Student: The target is a carrier domain-containing protein from Betaproteobacteria, with this sequence: MSEQILKEVLALLDEVLSLDGRALGFSADTPLLGDLPELDSMAVIAVIHEIEARFGIEVPDDEVDGNSFASVATVVDFVERLTARQQG

The starting design is a 67-residue minibinder: SYEELWEEIEELIYRLAPHFKDKKLRRYVKVFFLFQEKLKDPEDKKKAMRRFIRALKDFIEEIEKRQ

The predicted pose of the binder on its target:
Amino acid sequence: MSEQILKEVLALLDEVLSLDGRALGFSADTPLLGDLPELDSMAVIAVIHEIEARFGIEVPDDEVDGNSFASVATVVDFVERLTARQQG
Amino acid sequence: SYEELWEEIEELIYRLAPHFKDKKLRRYVKVFFLFQEKLKDPEDKKKAMRRFIRALKDFIEEIEKRQ
Repeated sequence: MSEQILKEVLALLDEVLSLDGRALGFSADTPLLGDLPELDSMAVIAVIHEIEARFGIEVPDDEVDGNSFASVATVVDFVERLTARQQG
Repeated sequence: SYEELWEEIEELIYRLAPHFKDKKLRRYVKVFFLFQEKLKDPEDKKKAMRRFIRALKDFIEEIEKRQ
């Protein structure tokens, strides 16, 4: 797991969900969807848009499934996978 | 009420059915249905439904501007 991508994902979550620094205390194991009330379906869409913008990637619809936002680690994993594929 | 929110969602999706090849619309609908079942608090469920309804209405307005 890339430490830089983890750091950027945590900052992204904090900003998009307006957590006021709380996300900076999260770890890879932190559960998200179903356990973080700020993360609903519309928030997920906003997070996806910000991931695309900040990492310069396109998130295909088939990368988004019921487990994609289960934890910080699952978000970092697909960001790592997509950036490696699309940016080399 | 919860039932009223679902009825409104169903009506909006039915109205939007001809436009379902639009990627943004498919993403909105897919994400909503995948994640709505994961929410545990009934008030969080209703809040998410209201936000989804707003997004669908905004999408209808955007489509109508293009015509």

How does it sit on the target?

Tutor: All structures and binding effects discussed here are computed predictions, not experimental results. The binder's second helix supplies most contacts. Its Tyr28, Val31 and Phe35 cover a largely nonpolar patch formed by target Leu33, Ser41, Val44, Ile45 and Phe69, while its Lys23, Arg26 and Arg27 pair with acidic target side chains. From the third helix, binder Arg51 reaches target Asp40 and Met42.

Student: What does the binder mutation Lys30Tyr do?

Tutor: It ranks better and becomes the running best. In the second helix, binder Lys30 hydrogen-bonds to the backbone of target Asp61 and Val64. Tyrosine keeps the Val64 bond and rests against Asp61, perhaps offering a firmer surface than flexible lysine. Binder Leu34 also gains contact with target Val64 and Gly66, and binder Lys40 with target Gly34.

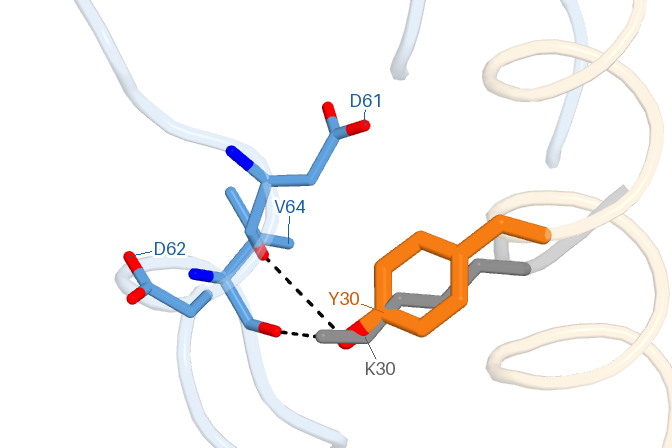
Lys30Tyr, with the old side chain in gray, the new one in orange, and target Asp61, Asp62 and Val64 in blue. These views use one predicted model apiece and draw its polar contacts as dashes; a bond that most other predictions lack is treated as absent in the text.

Student: What about Lys40His, in the loop after that helix?

Tutor: That comes out behind in the prediction, so lysine stays. Binder Lys40 lies against target Gly34 and forms a salt bridge with target Asp35, whereas the histidine variant cannot be placed reliably. Histidine is shorter and mostly neutral, so it probably cannot replace that charge pair.

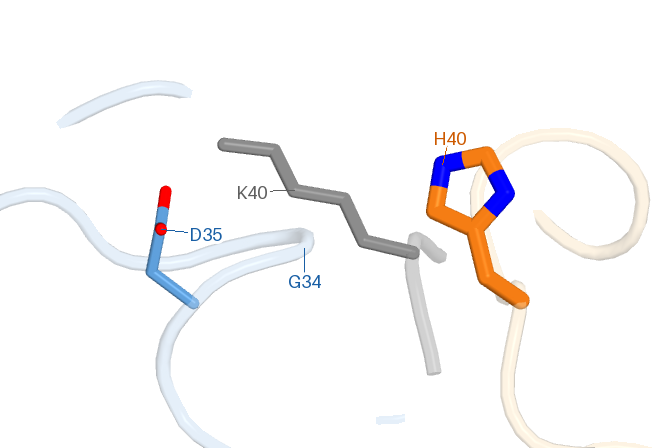
Lys40His beside target Gly34 and Asp35.

Student: How does Lys38Gln/Arg66Ala fare?

Tutor: The pair comes out ahead, and both mutations carry forward. Binder Gln38 keeps lysine's contacts with target Leu33 and Gly66 and adds a hydrogen bond to the Gly66 backbone, a natural role for an amide. Binder position 66, in the third helix, has no lasting target contact either way. The new bond may help, but this trial cannot separate the two changes.

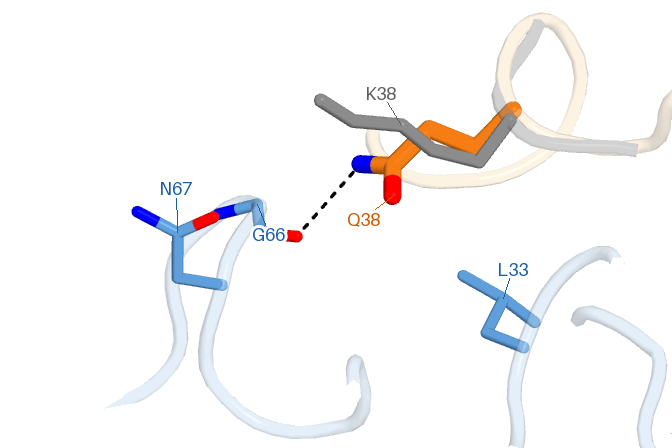
Lys38Gln with target Leu33, Gly66 and Asn67.

Student: And Tyr28Ile/Leu39Tyr/Asp44Phe?

Tutor: It ranks far worse and is dropped. In the running best, binder Tyr28 lies on target Met42 and Ile45, binder Leu39 meets target Asp40, and binder Asp44 grazes target Pro37. The variant has no dependable placement. Removing one aromatic ring and adding two elsewhere could upset the fit, but no single mutation can be blamed.

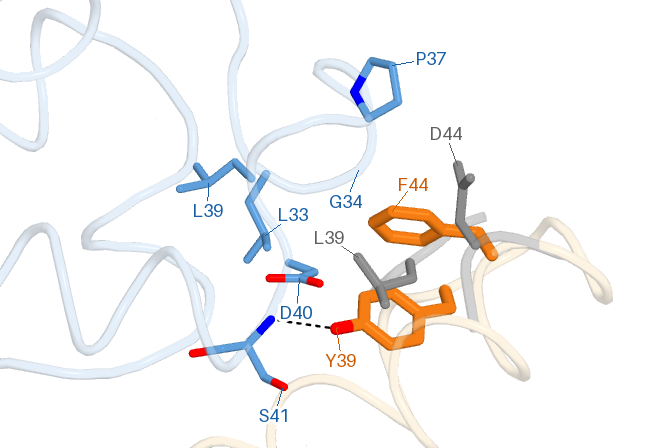
Leu39Tyr/Asp44Phe near target Gly34, Pro37 and Asp40.

Student: What happens with Phe35Val?

Tutor: The design ranks worse, so phenylalanine remains. Its ring reaches from the second helix to target Leu33, Ser41, Val44, Val64, Asp65, Gly66 and Phe69. Valine keeps Leu33, Ser41 and Val44 and adds target Asp40, but seems too short to span the patch. Binder Ala55 gains target Met42, while binder Gln38 loses its hydrogen bond and binder Leu39 and Ala48 leave Asp40.

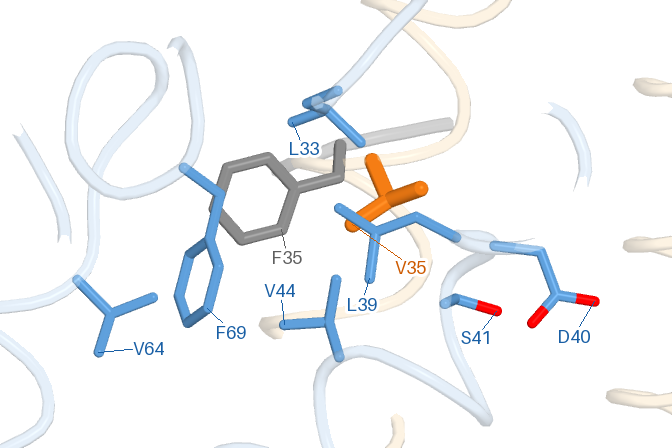
Phe35Val among target Leu33, Ser41, Val44, Val64 and Phe69.

Student: What about Val31Ile, one helical turn away?

Tutor: This comes out ahead in the prediction and is kept. Binder Val31 sits on target Ser41, Val44 and Ile45; isoleucine holds those contacts and also reaches target Val64. Its extra carbon probably fills this mostly hydrophobic surface more completely while preserving valine's branched shape.

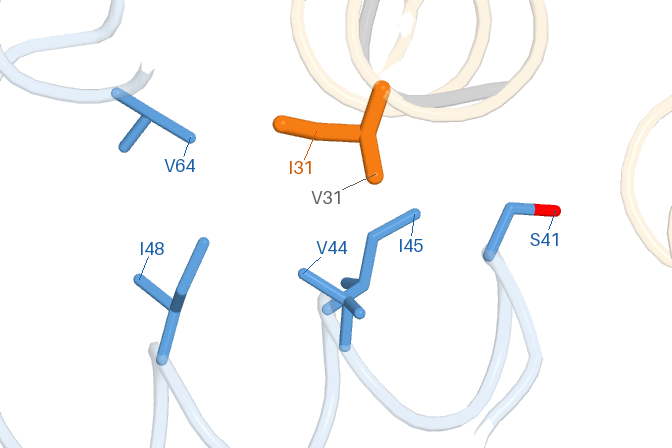
Val31Ile with target Ser41, Val44, Ile45, Ile48 and Val64.

Student: How does Phe35Val do with binder Ile31 in place?

Tutor: It ranks far worse than the running best and is not kept. Valine again gives up target Val64, Asp65, Gly66 and Phe69, and binder Gln38 again loses its backbone bond. The larger neighbor evidently does not make up for the missing ring.

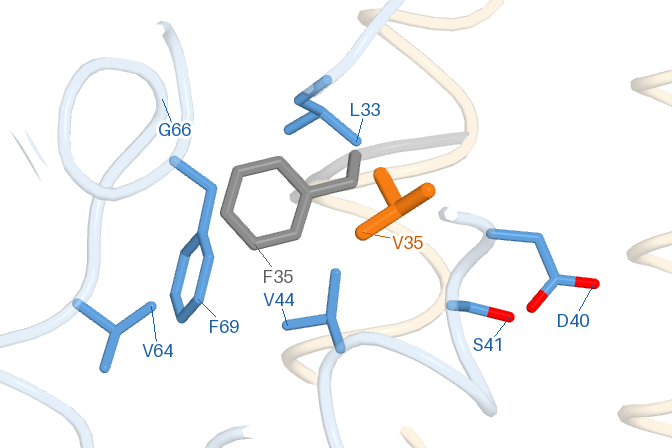
Phe35Val with target Leu33, Val44, Val64, Gly66 and Phe69.

Student: And Phe35Val/Leu39Met?

Tutor: That pair comes out far behind, leaving the running best unchanged. Valine has the same reduced reach. In the binder's loop, Leu39 touches target Asp40, but methionine finds no steady partner. Binder Arg51 and Ala55 gain some packing, while binder Gln38 loses its bond and binder Phe52 leaves target Met42. Methionine's own effect is unclear, since valine alone also fares badly.

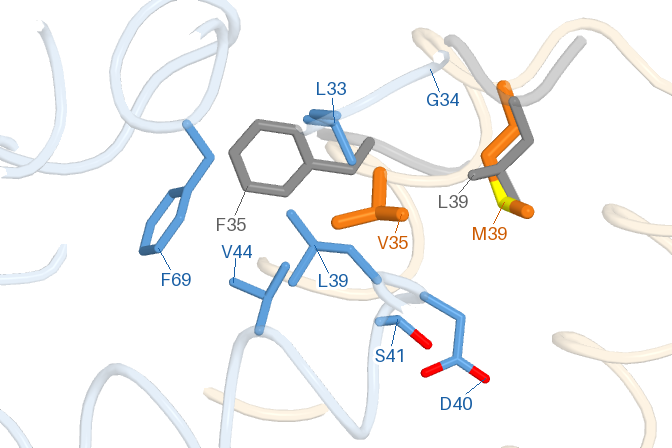
Phe35Val/Leu39Met near target Leu33, Asp40, Val44 and Phe69.

Student: What comes of Lys24Arg/Phe35Val/Ala48Gly?

Tutor: It ranks better, and all three mutations join the running best. Binder Val35 contacts target Leu33, Asp40, Ser41 and Val44, as in the earlier trials, and the binder's Gln38 bond is lost again. Binder position 24 has no stable target contact before or after. In the third helix, binder Gly48 only brushes target Asp40, where alanine packs against it. Removing that methyl group might let the helices settle differently, but the contacts do not explain the reversal, and neither accompanying mutation is tested alone.

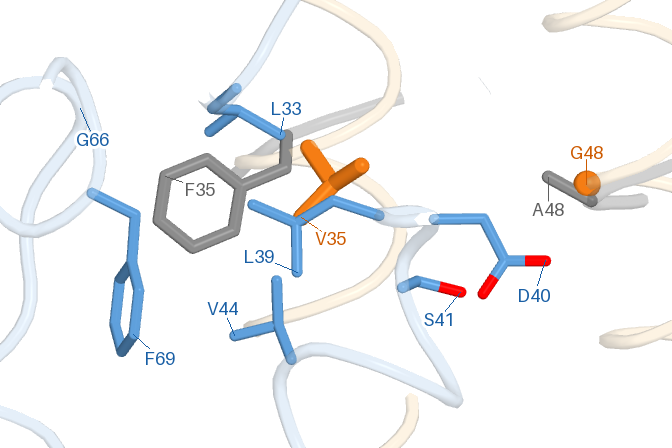
Phe35Val/Ala48Gly with target Leu33, Asp40, Ser41 and Val44.

Student: What about Lys40Asn/Asp44Phe?

Tutor: The prediction puts it far behind, and neither mutation is retained. Binder Asn40 loses lysine's contact with target Gly34 and its salt bridge to target Asp35. Binder Phe44 lies more fully on target Pro37 than aspartate does. The missing charge pair is a plausible cause, consistent with Lys40His, though phenylalanine may contribute.

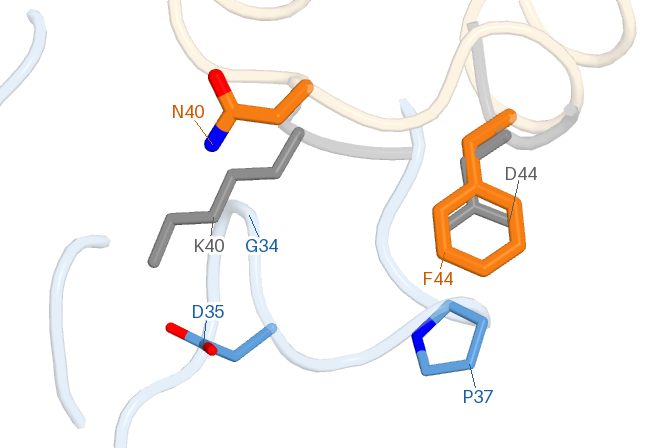
Lys40Asn/Asp44Phe beside target Gly34, Asp35 and Pro37.

Student: How about Tyr30Asp/Ile31His/Phe32Gln?

Tutor: This ranks far worse and is discarded. Beforehand, binder Tyr30 meets target Asp61 and Val64, binder Ile31 covers the hydrophobic patch, and binder Phe32 touches target Ser41. Afterward, the binder's position is uncertain. Polar groups on a nonpolar surface and an acid near Asp61 could both hurt, but their effects are mixed here.

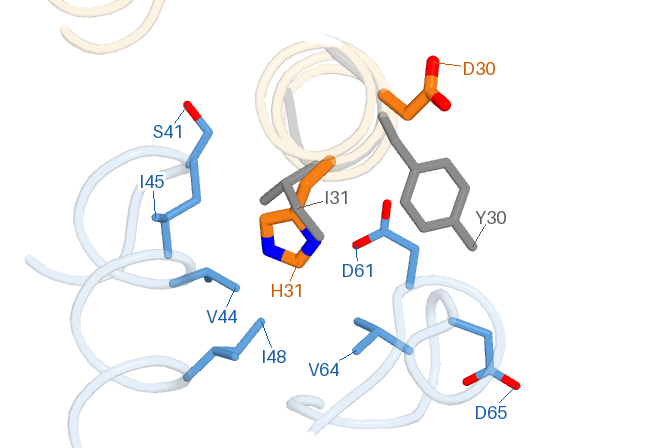
Tyr30Asp/Ile31His laid onto the earlier design's pose, with target Val44, Ile45, Asp61 and Val64.

Student: What does Val35Ala do?

Tutor: It comes out behind, so valine stays. Alanine still touches target Leu33 and Ser41 but loses target Asp40 and Val44. Although binder Gln38 picks up contact with target Gly66, a lone methyl group probably leaves too much of the patch uncovered.

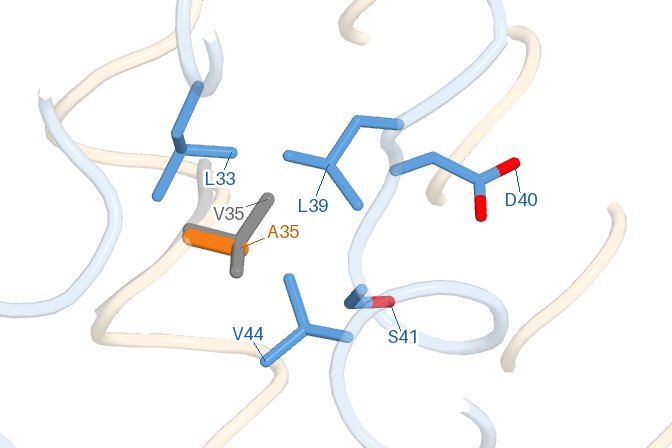
Val35Ala near target Leu33, Asp40, Ser41 and Val44.

Student: And Tyr30Trp/Leu34Gln/Arg51Met?

Tutor: Together they rank far worse, and none carries forward. Binder Trp30 hydrogen-bonds to the backbone of target Asp61 and Val64. Binder Gln34 trades leucine's packing on target Val64 and Gly66 for a Gly66 backbone bond. Binder Met51 loses arginine's salt bridge with target Asp40 and its contact with target Met42. Other contacts shift both ways. The new hydrogen bonds may not repay the lost packing and charge pairing, though no mutation is isolated.

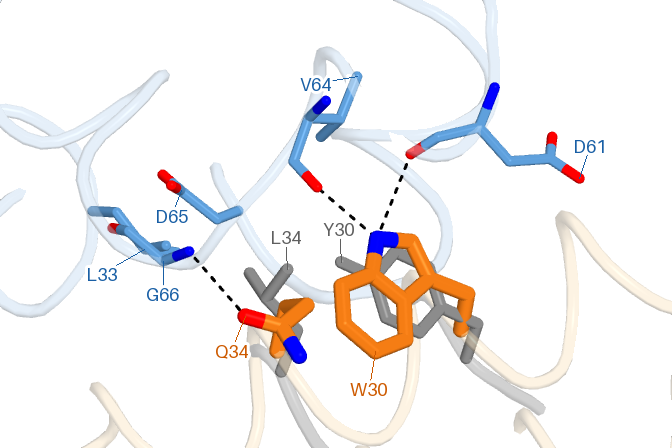
Tyr30Trp/Leu34Gln with target Asp61, Val64, Asp65 and Gly66.

Student: What happens with Tyr30Glu?

Tutor: It falls far behind in the prediction, and tyrosine remains. The packing on target Asp61 and the bond to the target's Val64 backbone both disappear. Glutamate instead puts a negative charge close to Asp61, so repulsion probably adds to those losses.

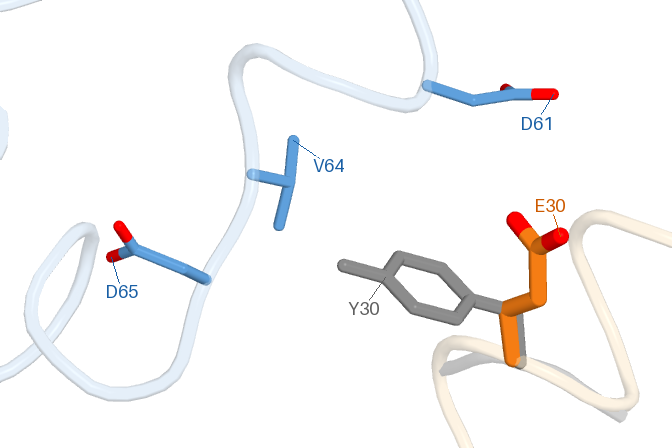
Tyr30Glu beside target Asp61, Val64 and Asp65.

Student: What about Glu37Pro, near the end of the second helix?

Tutor: It ranks better and becomes the running best. Neither residue contacts the target steadily, but binder Tyr28 gains target Met42, and binder Gln38 recovers its bond to the target's Gly66 backbone. Proline restricts backbone geometry and may reshape the helix end, an indirect effect that the contacts alone cannot establish.

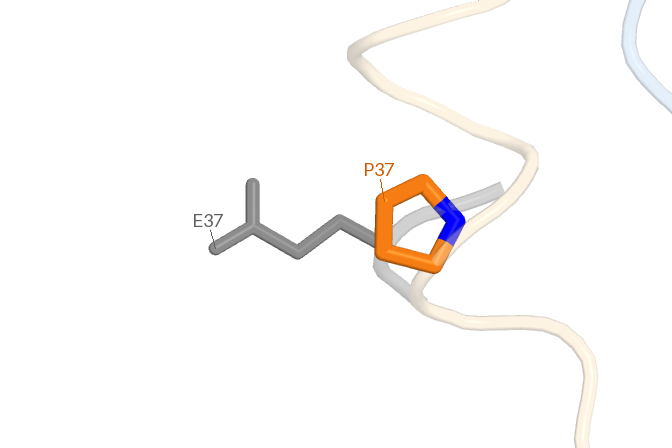
Glu37Pro, with no target residue close enough to be drawn.

Student: How does Arg27Tyr/Lys40Glu fare?

Tutor: It comes out far behind and is dropped. Binder Arg27 forms salt bridges with target Glu52 and Asp61 and bonds to the target's Val59 backbone; tyrosine merely rests on Asp61. Binder Glu40 loses the bridge to target Asp35 and only skims target Gly34. Binder Tyr30, Gln38 and Asp44 also lose contacts. Removing two positive charges that face acids likely matters, though each mutation's share is unknown.

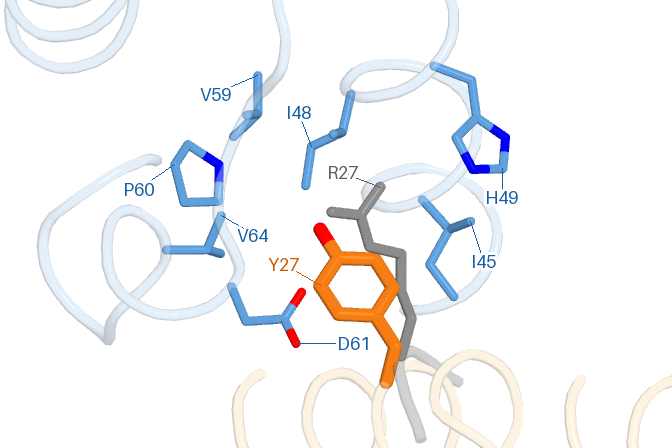
Arg27Tyr with target Ile48, His49, Val59 and Asp61.

Student: And Arg51Lys?

Tutor: Lysine ranks worse, so arginine is retained. The salt bridge with target Asp40 survives, but contact with target Met42 goes, and binder Asp44 leaves target Pro37. Charge alone seems insufficient here: arginine's longer side chain and flat tip may let it serve both Asp40 and Met42.

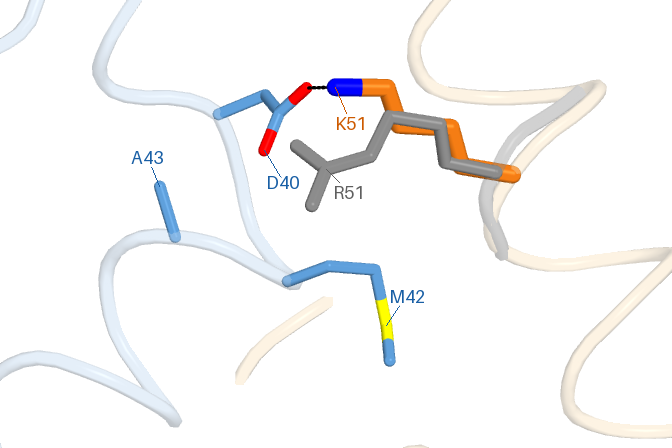
Arg51Lys near target Asp40, Met42 and Ala43.

Student: What does Lys40Ile do?

Tutor: It ranks far worse and is not adopted. Lysine engages target Gly34 and Asp35, while the isoleucine variant yields no trustworthy arrangement of the complex. A branched hydrocarbon cannot form a salt bridge, and every replacement tried here fits the inference that this loop position needs a positive charge.

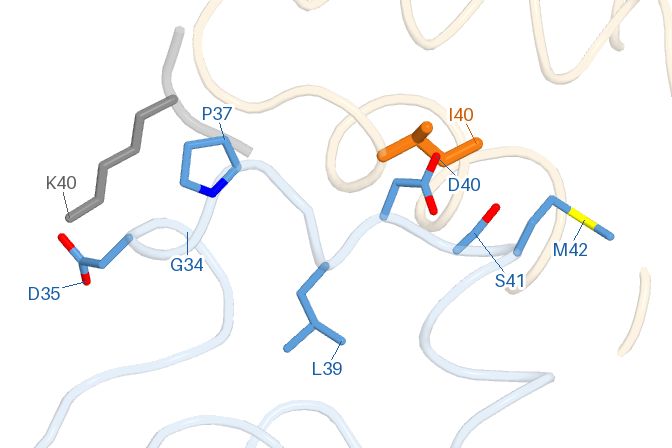
Lys40Ile laid onto the earlier design's pose, with target Gly34, Asp35 and Pro37.

Student: Which design is best overall?

Tutor: The one carrying Lys24Arg/Lys30Tyr/Val31Ile/Phe35Val/Glu37Pro/Lys38Gln/Ala48Gly/Arg66Ala. It ranks far better than the start, and its interface is predicted with confidence. Its sequence is: SYEELWEEIEELIYRLAPHFKDKRLRRYVYIFFLVQPQLKDPEDKKKGMRRFIRALKDFIEEIEKAQ

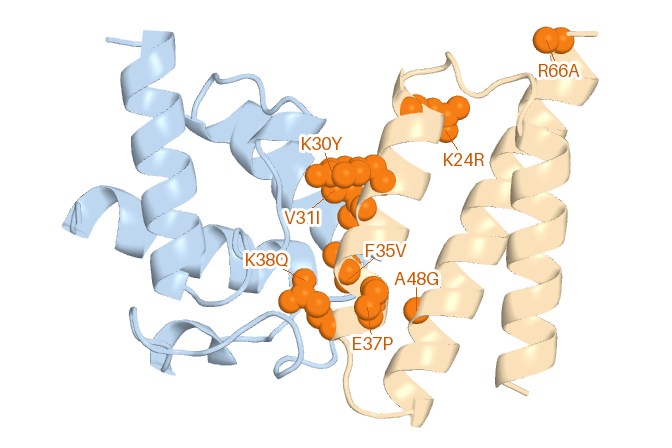
The whole final complex, with the target in pale blue, the binder in pale orange, and side chains that differ from the start as orange spheres.

Student: So what does this target want from a binder?

Tutor: The predictions favor a nonpolar helix face over target Leu33, Val44, Ile45 and Val64, with isoleucine at binder position 31 flanked by Tyr28 and Leu34. Binder position 35 prefers hydrophobic bulk, but context matters. Phenylalanine beats valine in single swaps, valine comes out ahead only alongside Lys24Arg/Ala48Gly, and alanine trails valine.

Around that center, they favor positive side chains facing the target's acids: binder Arg27 at target Glu52 and Asp61, binder Lys40 at target Asp35, and binder Arg51 at target Asp40, where arginine also reaches target Met42. Binder Tyr30 and Gln38 add bonds to the target's backbone, and binder Pro37 appears to help indirectly.

They disfavor an acid at binder position 30, loss of the positive charge at 40, and shortening arginine to lysine at 51. Polar replacements on the nonpolar face also look best avoided, although that evidence comes only from combined mutations.